# An antibody Fv against a YebG family protein

Target, a YebG family protein from Gammaproteobacteria: MAVVAVWKCDRDGAMFDNKKDAEEHDKMLELAANITALIERNVEGVSEEASEEIGLMLAKRREVLAKACKGKPEELLAAEEVSEQQEAETAEENVTPLAVNQ

Starting Fv: VH: QVQLVQSGAEVKKPGSSVKVSCKASGYNIVFYLTEWVRQAPGQGLEWMGIIFPFVDFIDYNQRFKGRVTITADESTSTAYMELSSLRSEDTAVYYCARSSVLTRINFPLWGQGTLVTVSS VL: DIVMTQTPLSLSVTPGQPASISCRSSQSLLSDKGNTLLHWYLQKPGQSPQLLIYEASNRASGVPDRFSGSGSGTDFTLKISRVEAEDVGVYYCMQTIQYPYTFGQGTKLEIK

Here is the predicted structure of the unmutated complex.
């Protein structure tokens, strides 16, 4: 049995066998926290839960959002499937058997 | 109002399965960690597993040796925990709990608990 | 599995007096990011557990300031500066540094 080095995200407990992927995951969650705080500071009438959900949704799609800002705003809605697939492939590629227990 | 409401108490025979539901009201379960904890009568707390649908993450306490399955249904905002091959020592109150990844606060919201009694 | 050891297992306190509960882990709860992944819960009679302290020293929302947490590494303490009747129940520490997450065996607090 080989020993596998594993990185656990403090925020959600997600496991990675690649430090770079763990760091990118941490960065995404940190961005989500900052978007949430921005909404809470500046927008009245948005619940704590809604602010968190918006923060997470936008942070997960951060690369798509950045492209949309560069002059292709309509792709924000059309590219959702590709962005989710890319993150899943990265996580699946680096996920060890330890992340899935039965 | 933000809350977790679990399914009702169940009486089961050894060798059968139980599936406990945990419905999230006031928020979308996809964006939160849902964790399962049980407590045998007069005993302490035992962590069973976790699901985070947002990133398709699931993990289980290996103590249950594949007997536990945790799932989430986005359309009904409901999480489920199924425990198979029940034994008398599985008699316990089963709790679901929500954790938020953005505040790093673990288990701030708990369901009311579901008593599962395993007896012949 | 990380073993979490609480002392005492039972505590009887006169109202208004302080209480202190110890939790020791079999290994360090300090993460690579510098977070201490130790949490405290209170389970009042007939109720679900409720969070008191997260990451060793942070009070959860709505928790009175008479509750405080301290410690690092493997040794942690929950203190109640003045115990009130509503504080009765079982106190648990829990670690979230590695799977499976584990709880201490509990400390039952009673009023004399």
């Amino acid at each position: 049995m080989a020993v596998v080095a594993v990185w656990k995200c403090d925020r959600d407990g997600a496991m990675f066998d690649n430090k770079k992927d763990a760091e990118e995951h941490d960065k995404m969650l940190e961005l989500a926290a900052n978007i949430t705080a921005l909404i809470e500071r500046n927008v009245e009438g948005v619940s704590e839960e809604a602010s968190e959900e918006i923060g997470l949704m936008l942070a997960k799609r951060r690369e798509v959002l950045a492209k949309a800002c560069k002059g292709k705003p309509e792709e924000l809605l059309a590219a959702e499937e590709v962005s989710e697939q890319q993150e899943a492939e990265t996580a699946e590629e680096n996920v060890t058997p330890l992340a899935v227990n039965q | 109002q933000v809350q977790l409401v679990q399914s009702g108490a169940e009486v089961k025979k050894p060798g059968s399965s139980v599936k406990v539901s945990c419905k999230a009201s006031g928020y979308n379960i996809v964006f939160y960690l849902t964790e399962w904890v049980r407590q045998a009568p007069g005993q302490g707390l035992e962590w069973m597993g976790i699901i985070f649908p947002f990133v398709d993450f699931i993990d289980y306490n290996q103590r249950f040796k594949g007997r536990v399955t945790i799932t989430a249904d986005e359309s009904t905002s409901t999480a489920y925990m199924e425990l198979s091959s029940l034994r008398s020592e599985d008699t316990a109150v089963y709790y679901c709990a929500r954790s938020s990844v953005l505040t790093r606060i673990n288990f701030p919201l708990w369901g009311q608990g579901t008593l599962v009694t395993v007896s012949s | 599995d990380i073993v979490m050891t609480q002392t005492p297992l039972s505590l009887s306190v006169t109202p208004g007096q302080p209480a202190s509960i110890s939790c020791r882990s079999s290994q360090s709860l300090l993460s690579d990011k510098g977070n201490t992944l130790l949490h405290w819960y209170l389970q009042k009679p007939g109720q679900s557990p409720q969070l008191l302290i997260y990451e060793a020293s942070n009070r959860a929302s709505g928790v009175p300031d008479r509750f405080s947490g301290s410690g690092s590494g493997t040794d942690f303490t929950l203190k109640i500066s003045r115990v009130e009747a509503e504080d009765v129940g079982v106190y648990y520490c829990m670690q979230t540094i590695q799977y499976p997450y584990t709880f201490g065996q509990g400390t039952k607090l009673e009023i004399k």

The site has two main parts. A target strand and loop, from Lys8 to Met15, meet the light chain and several heavy-chain residues. Neighbouring target helices offer nonpolar side chains, including Met28 and Leu56, beside the acidic Glu48, Glu49, Glu52 and Glu53.

All structures and effects on binding described here come from computation, not experiment. Numbering is sequential along each chain and follows no antibody scheme. Each variant is compared with the parent sequence, the best design up to that point.

## CDR-H1 and the light-chain loops

Heavy-chain F31H with light-chain N35Y and Y101R gives a predicted affinity close to that of the parent sequence. In CDR-H1, histidine keeps the phenylalanine's contacts with target Glu53 and Leu56 but loses Met57. The light-chain substitutions give up a hydrogen bond to target Asp10 and packing against Lys8. New contacts elsewhere, including a bond from heavy-chain Ser100 to target Glu52, may compensate. None of the three is kept.

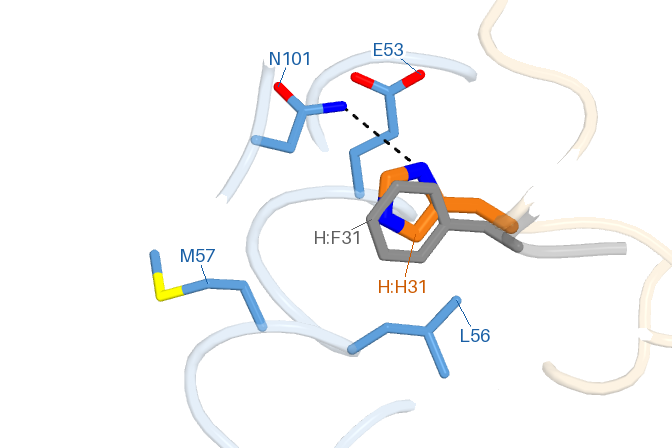
Heavy-chain F31H, with the old side chain in gray, the new one in orange, and target residues including Glu53, Leu56 and Met57 in blue. Dashes in these pictures mark polar contacts in a single prediction; a bond that most other predictions lack is treated as absent in the text.

Introducing light-chain N35Y alone is predicted to preserve affinity. Asn35 in CDR-L1 hydrogen-bonds to target Asp10, whereas tyrosine only grazes it. That bond therefore appears dispensable, but tyrosine offers no advantage and is not adopted.

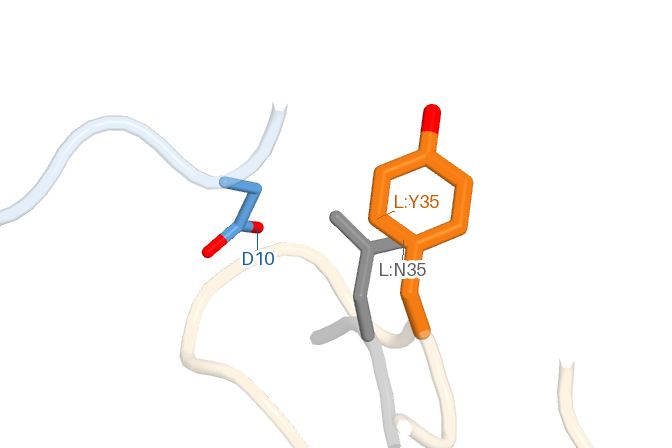
Light-chain N35Y beside target Asp10.

## CDR-H2 and surrounding loops

The heavy-chain I58V variant should bind about as well as the parent sequence. Neither side chain at this CDR-H2 position makes a lasting target contact, which may be why removing a methyl group matters little. Ile58 stays.

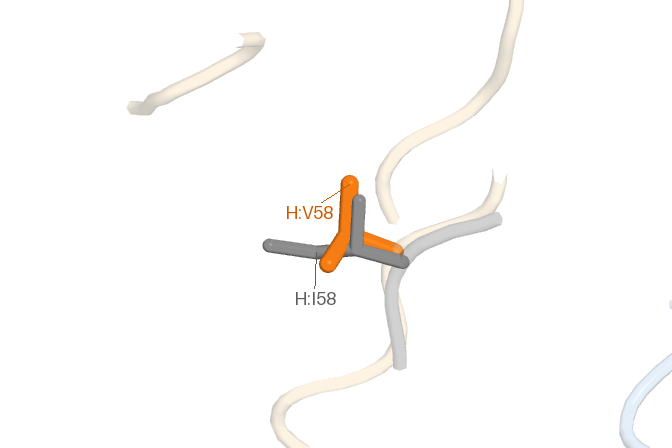
Heavy-chain I58V, with no target residue near enough to be drawn.

With heavy-chain F52K and F54Q plus light-chain Q98Y, predicted recognition of the target is far poorer. In the parent sequence, heavy-chain Phe52 rests against target Asp12, and Phe54 against target Met28, Leu56 and Lys60, while light-chain Gln98 hardly reaches target Lys8. The variant cannot be placed reliably on the target, so its contacts are unknown. Losing two aromatic rings is a plausible cause, though the three effects cannot be separated. The set is discarded.

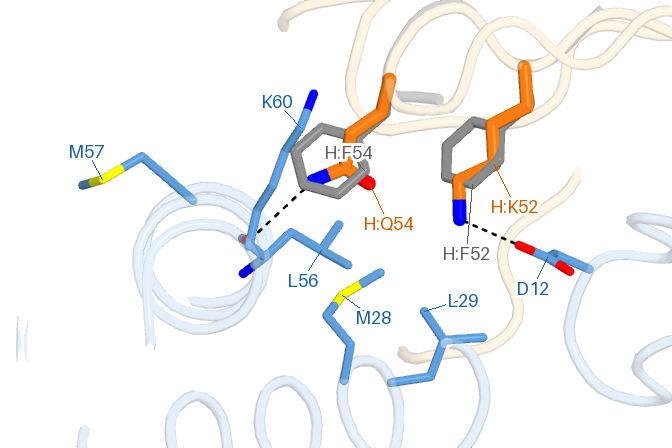
Heavy-chain F52K and F54Q among target residues including Asp12, Met28, Leu56 and Lys60.

The variant combining heavy-chain P108M with light-chain N35Y and T96N shows essentially unchanged computed binding. Heavy-chain position 108 has no stable target contact with either residue, and light-chain Tyr35 again just brushes target Asp10. Light-chain position 96 still bonds to target Lys8 through its backbone, an interaction that need not depend on the side chain. The parent sequence stands.

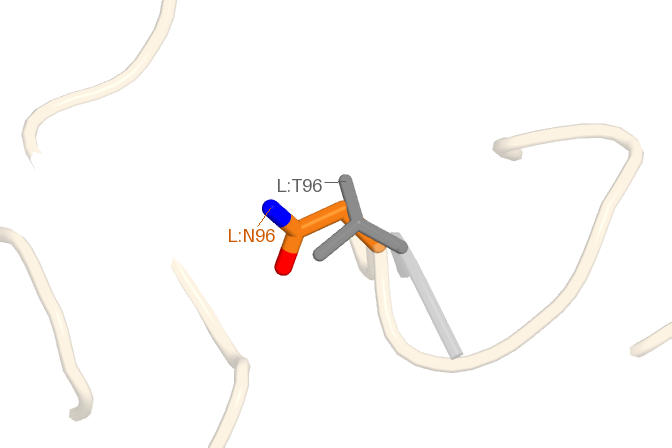
Light-chain T96N, with no target residue within drawing range.

Grafting heavy-chain F54E onto the parent sequence loosens its predicted grip. No dependable pose emerges, so the explanation rests on the old contacts. Glutamate might seem a partner for target Lys60, but it probably cannot replace a ring lying against target Met28 and Leu56, where burying a charge would be costly. Phe54 is retained.

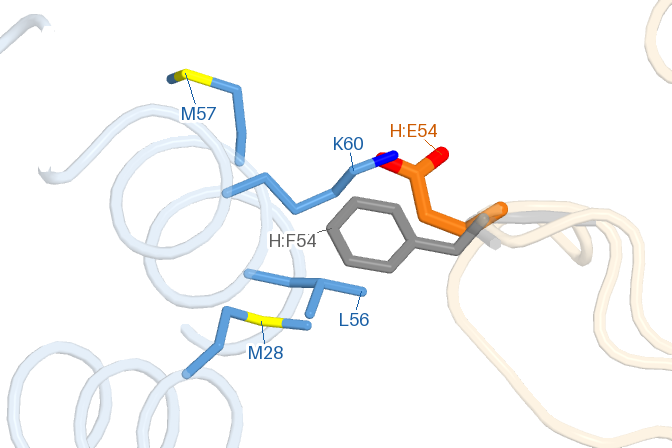
Heavy-chain F54E with target Met28, Leu56, Met57 and Lys60.

## CDR-H3 and CDR-H2 along the target helices

For heavy-chain T103H, predicted affinity improves on the parent sequence. This CDR-H3 threonine only skims target Arg11 and Glu52. Histidine lies against target Glu48 and Glu52 and hydrogen-bonds to the latter, suggesting that a larger side chain able to donate a bond suits this acidic surface. Heavy-chain Tyr32 and Ser100 also gain hydrogen bonds to the target. T103H is carried forward.

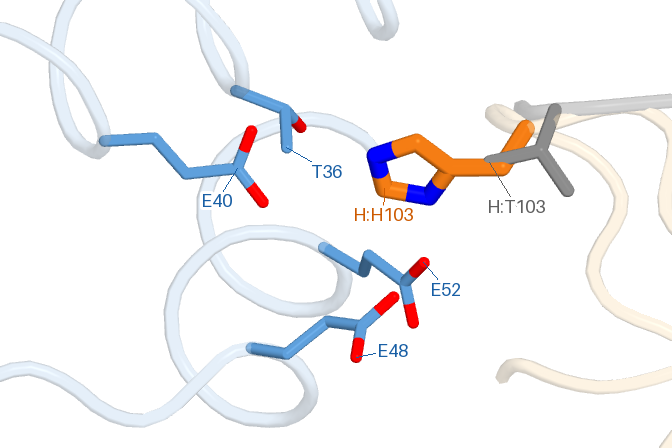
Heavy-chain T103H with target Thr36, Glu40, Glu48 and Glu52.

Introducing heavy-chain V101T lowers the computed affinity. Val101 in CDR-H3 nestles against target Arg11, Asp12 and Leu29, and its backbone bonds to Arg11. Threonine loses these contacts and touches target Leu56 instead, while neighbouring binder residues lose contacts with target Glu52. Since the two side chains are similar in size, the added polarity is the likely problem. Valine stays.

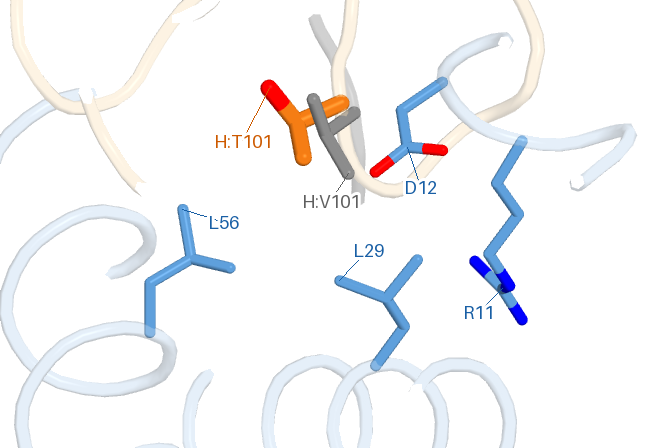
Heavy-chain V101T with target Arg11, Asp12, Leu29 and Leu56.

The heavy-chain F54Y variant is expected to bind less tightly than the parent sequence. Tyrosine preserves the packing with target Leu56 and Lys60 and the backbone bond to Lys60, but loses Met28. Being aromatic is apparently not enough, and the hydroxyl may fit poorly on this nonpolar patch. The substitution is dropped.

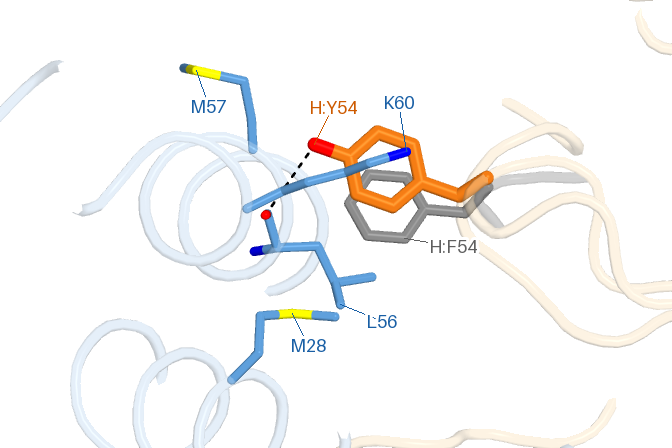
Heavy-chain F54Y with target Met28, Leu56, Met57 and Lys60.

In the heavy-chain S100M variant, modelled recognition of the target is better. Methionine trades serine's hydrogen bond to target Glu52 for packing against Glu48 and Glu52. The backbones of heavy-chain Val101 and Leu102 now bond to that same Glu52, while heavy-chain Tyr32 moves its bond to target Glu53. Glutamate has nonpolar methylene groups as well as a charged tip, and methionine may cover the former while the loop backbone satisfies the latter. S100M joins the parent sequence.

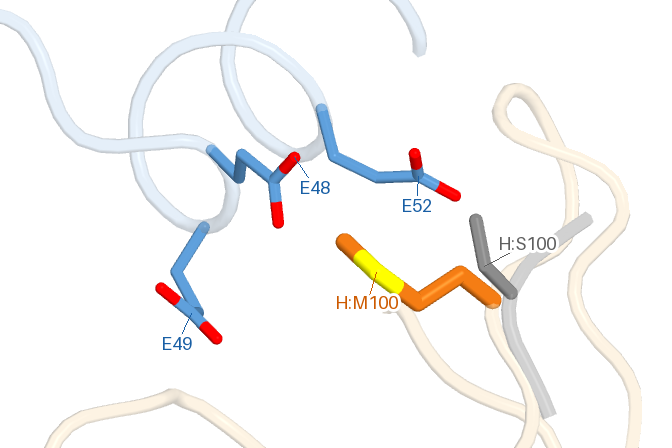
Heavy-chain S100M with target Glu48, Glu49 and Glu52.

The heavy-chain H103S variant shows about the same predicted binding. In the current parent sequence, histidine bonds to target Glu40 and Glu52 and rests against Glu48 and Glu52, whereas serine merely grazes target Arg11. The contacts do not explain why this loss is tolerated. Perhaps histidine matters less once heavy-chain Met100 also covers target Glu48 and Glu52. His103 remains.

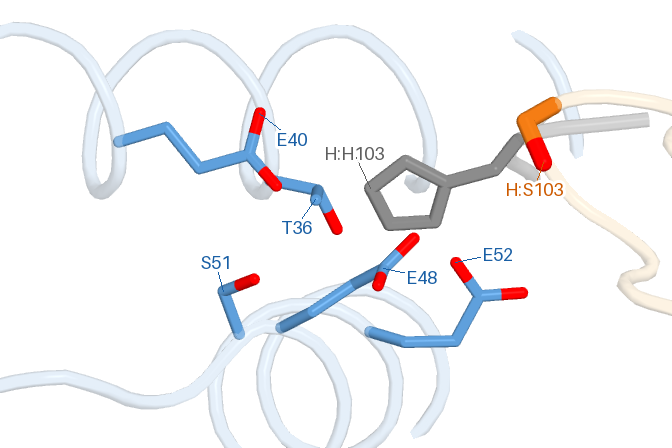
Heavy-chain H103S with target Thr36, Glu40, Glu48, Ser51 and Glu52.

## CDR-L1 and CDR-H1 beside target carboxylates

Placing light-chain S31D in the parent sequence weakens its predicted hold on the target. Serine hydrogen-bonds to target Asp10, while aspartate puts a second negative charge next to it. Repulsion is the likely cause, and a new salt bridge from light-chain Lys33 to target Asp10 does not rescue the variant. Serine is kept.

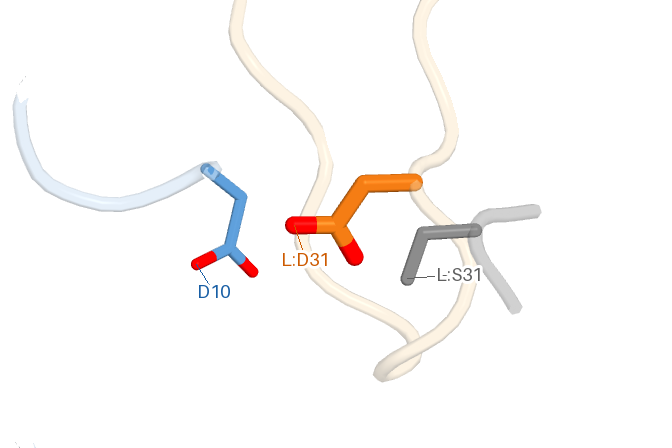
Light-chain S31D beside target Asp10.

For heavy-chain Y27F, computed affinity stays level with the parent sequence. Both rings lie against target Glu49, so the hydroxyl of this CDR-H1 tyrosine seems to contribute little. The substitution is not carried forward.

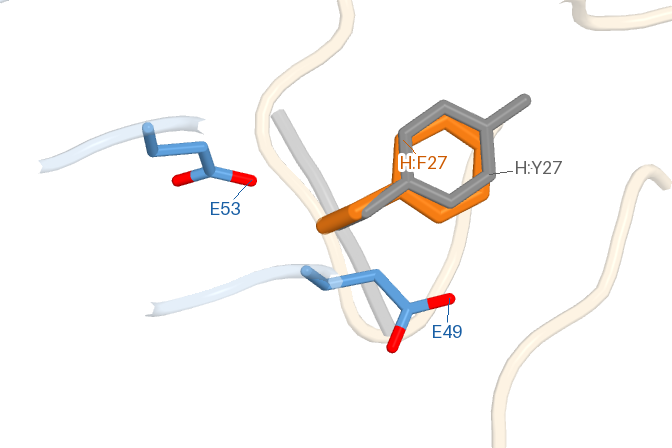
Heavy-chain Y27F with target Glu49 and Glu53.

## The CDR-H2 tip and CDR-H3 flank

Introducing heavy-chain V55S, F57L and I105E together raises the predicted affinity. At position 55, valine's contact with target His25 gives way to a serine hydrogen bond to target Asp12. Leu57 touches only target Gly13, where phenylalanine also reaches Ala14 and Met15. Position 105 has no persistent target contact before or after, but adjacent heavy-chain Asn106 gains a bond to target Glu48. The new bonds may outweigh the lost contacts, though no single substitution can be credited. All three are kept.

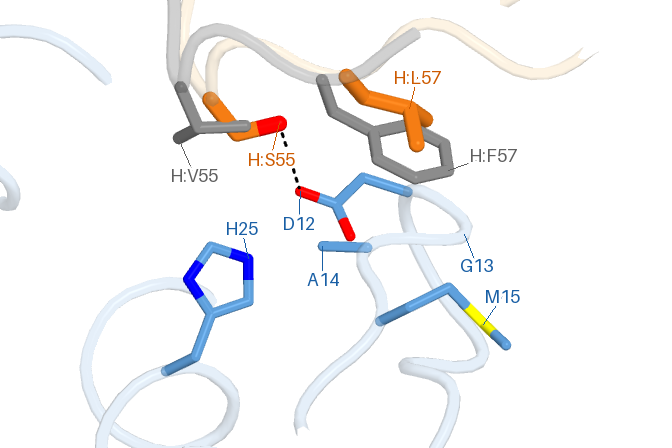
Heavy-chain V55S and F57L with target Asp12, Gly13, Ala14, Met15 and His25.

The heavy-chain F54Q variant is predicted to bind less tightly than the parent sequence. Glutamine keeps the contacts with target Lys60 and adds a hydrogen bond to the backbone of target Leu56, but no longer packs against Met28 or Leu56. Heavy-chain Ser55 also loses its bond to target Asp12. A polar contact seems a poor exchange for nonpolar packing here, and Phe54 stays.

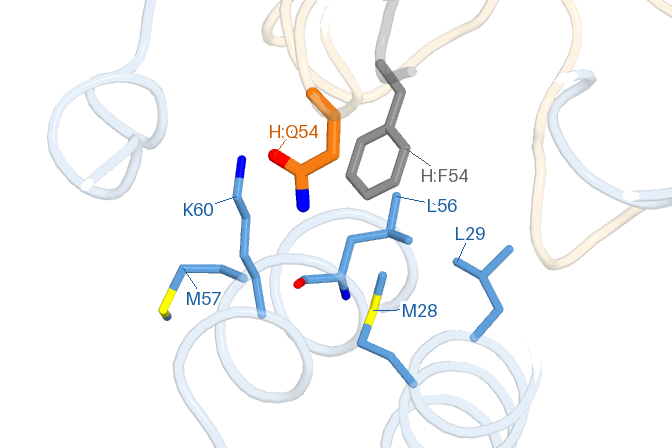
Heavy-chain F54Q with target Met28, Leu29, Leu56, Met57 and Lys60.

## The whole interface

The best design carries heavy-chain V55S, F57L, S100M, T103H and I105E with an unchanged light chain, and is predicted to bind far better than the starting Fv.

Its sequence: VH: QVQLVQSGAEVKKPGSSVKVSCKASGYNIVFYLTEWVRQAPGQGLEWMGIIFPFSDLIDYNQRFKGRVTITADESTSTAYMELSSLRSEDTAVYYCARSMVLHRENFPLWGQGTLVTVSS VL: DIVMTQTPLSLSVTPGQPASISCRSSQSLLSDKGNTLLHWYLQKPGQSPQLLIYEASNRASGVPDRFSGSGSGTDFTLKISRVEAEDVGVYYCMQTIQYPYTFGQGTKLEIK

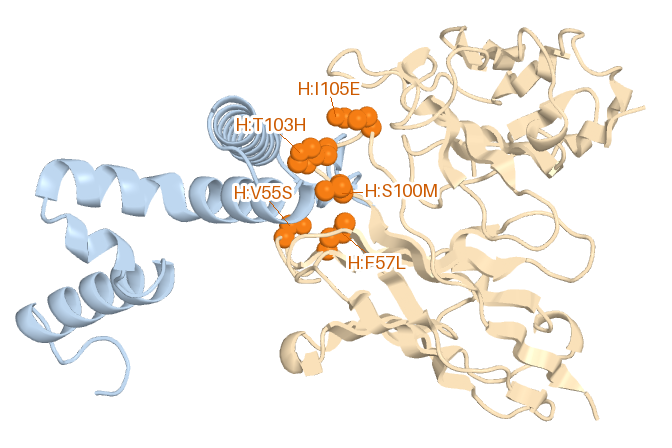
The final complex, with the target in pale blue, the binder in pale orange, and side chains that differ from the start as orange spheres.

The predictions favor nonpolar side chains at three heavy-chain positions: phenylalanine at 54 against target Met28, Leu56 and Lys60, valine at 101 against target Arg11, Asp12 and Leu29, and methionine at 100 across target Glu48 and Glu52. Around these they favor hydrogen-bond donors facing the target's carboxylates, including the CDR-H3 backbone and light-chain Ser31. Histidine is preferred to threonine at heavy-chain 103, although serine does about as well once Met100 is present. Heavy-chain Ser55, Leu57 and Glu105 are supported only as a set.

The substitutions to avoid are glutamate, glutamine or even tyrosine at heavy-chain 54, threonine at heavy-chain 101, and a negative charge at light-chain 31, next to target Asp10.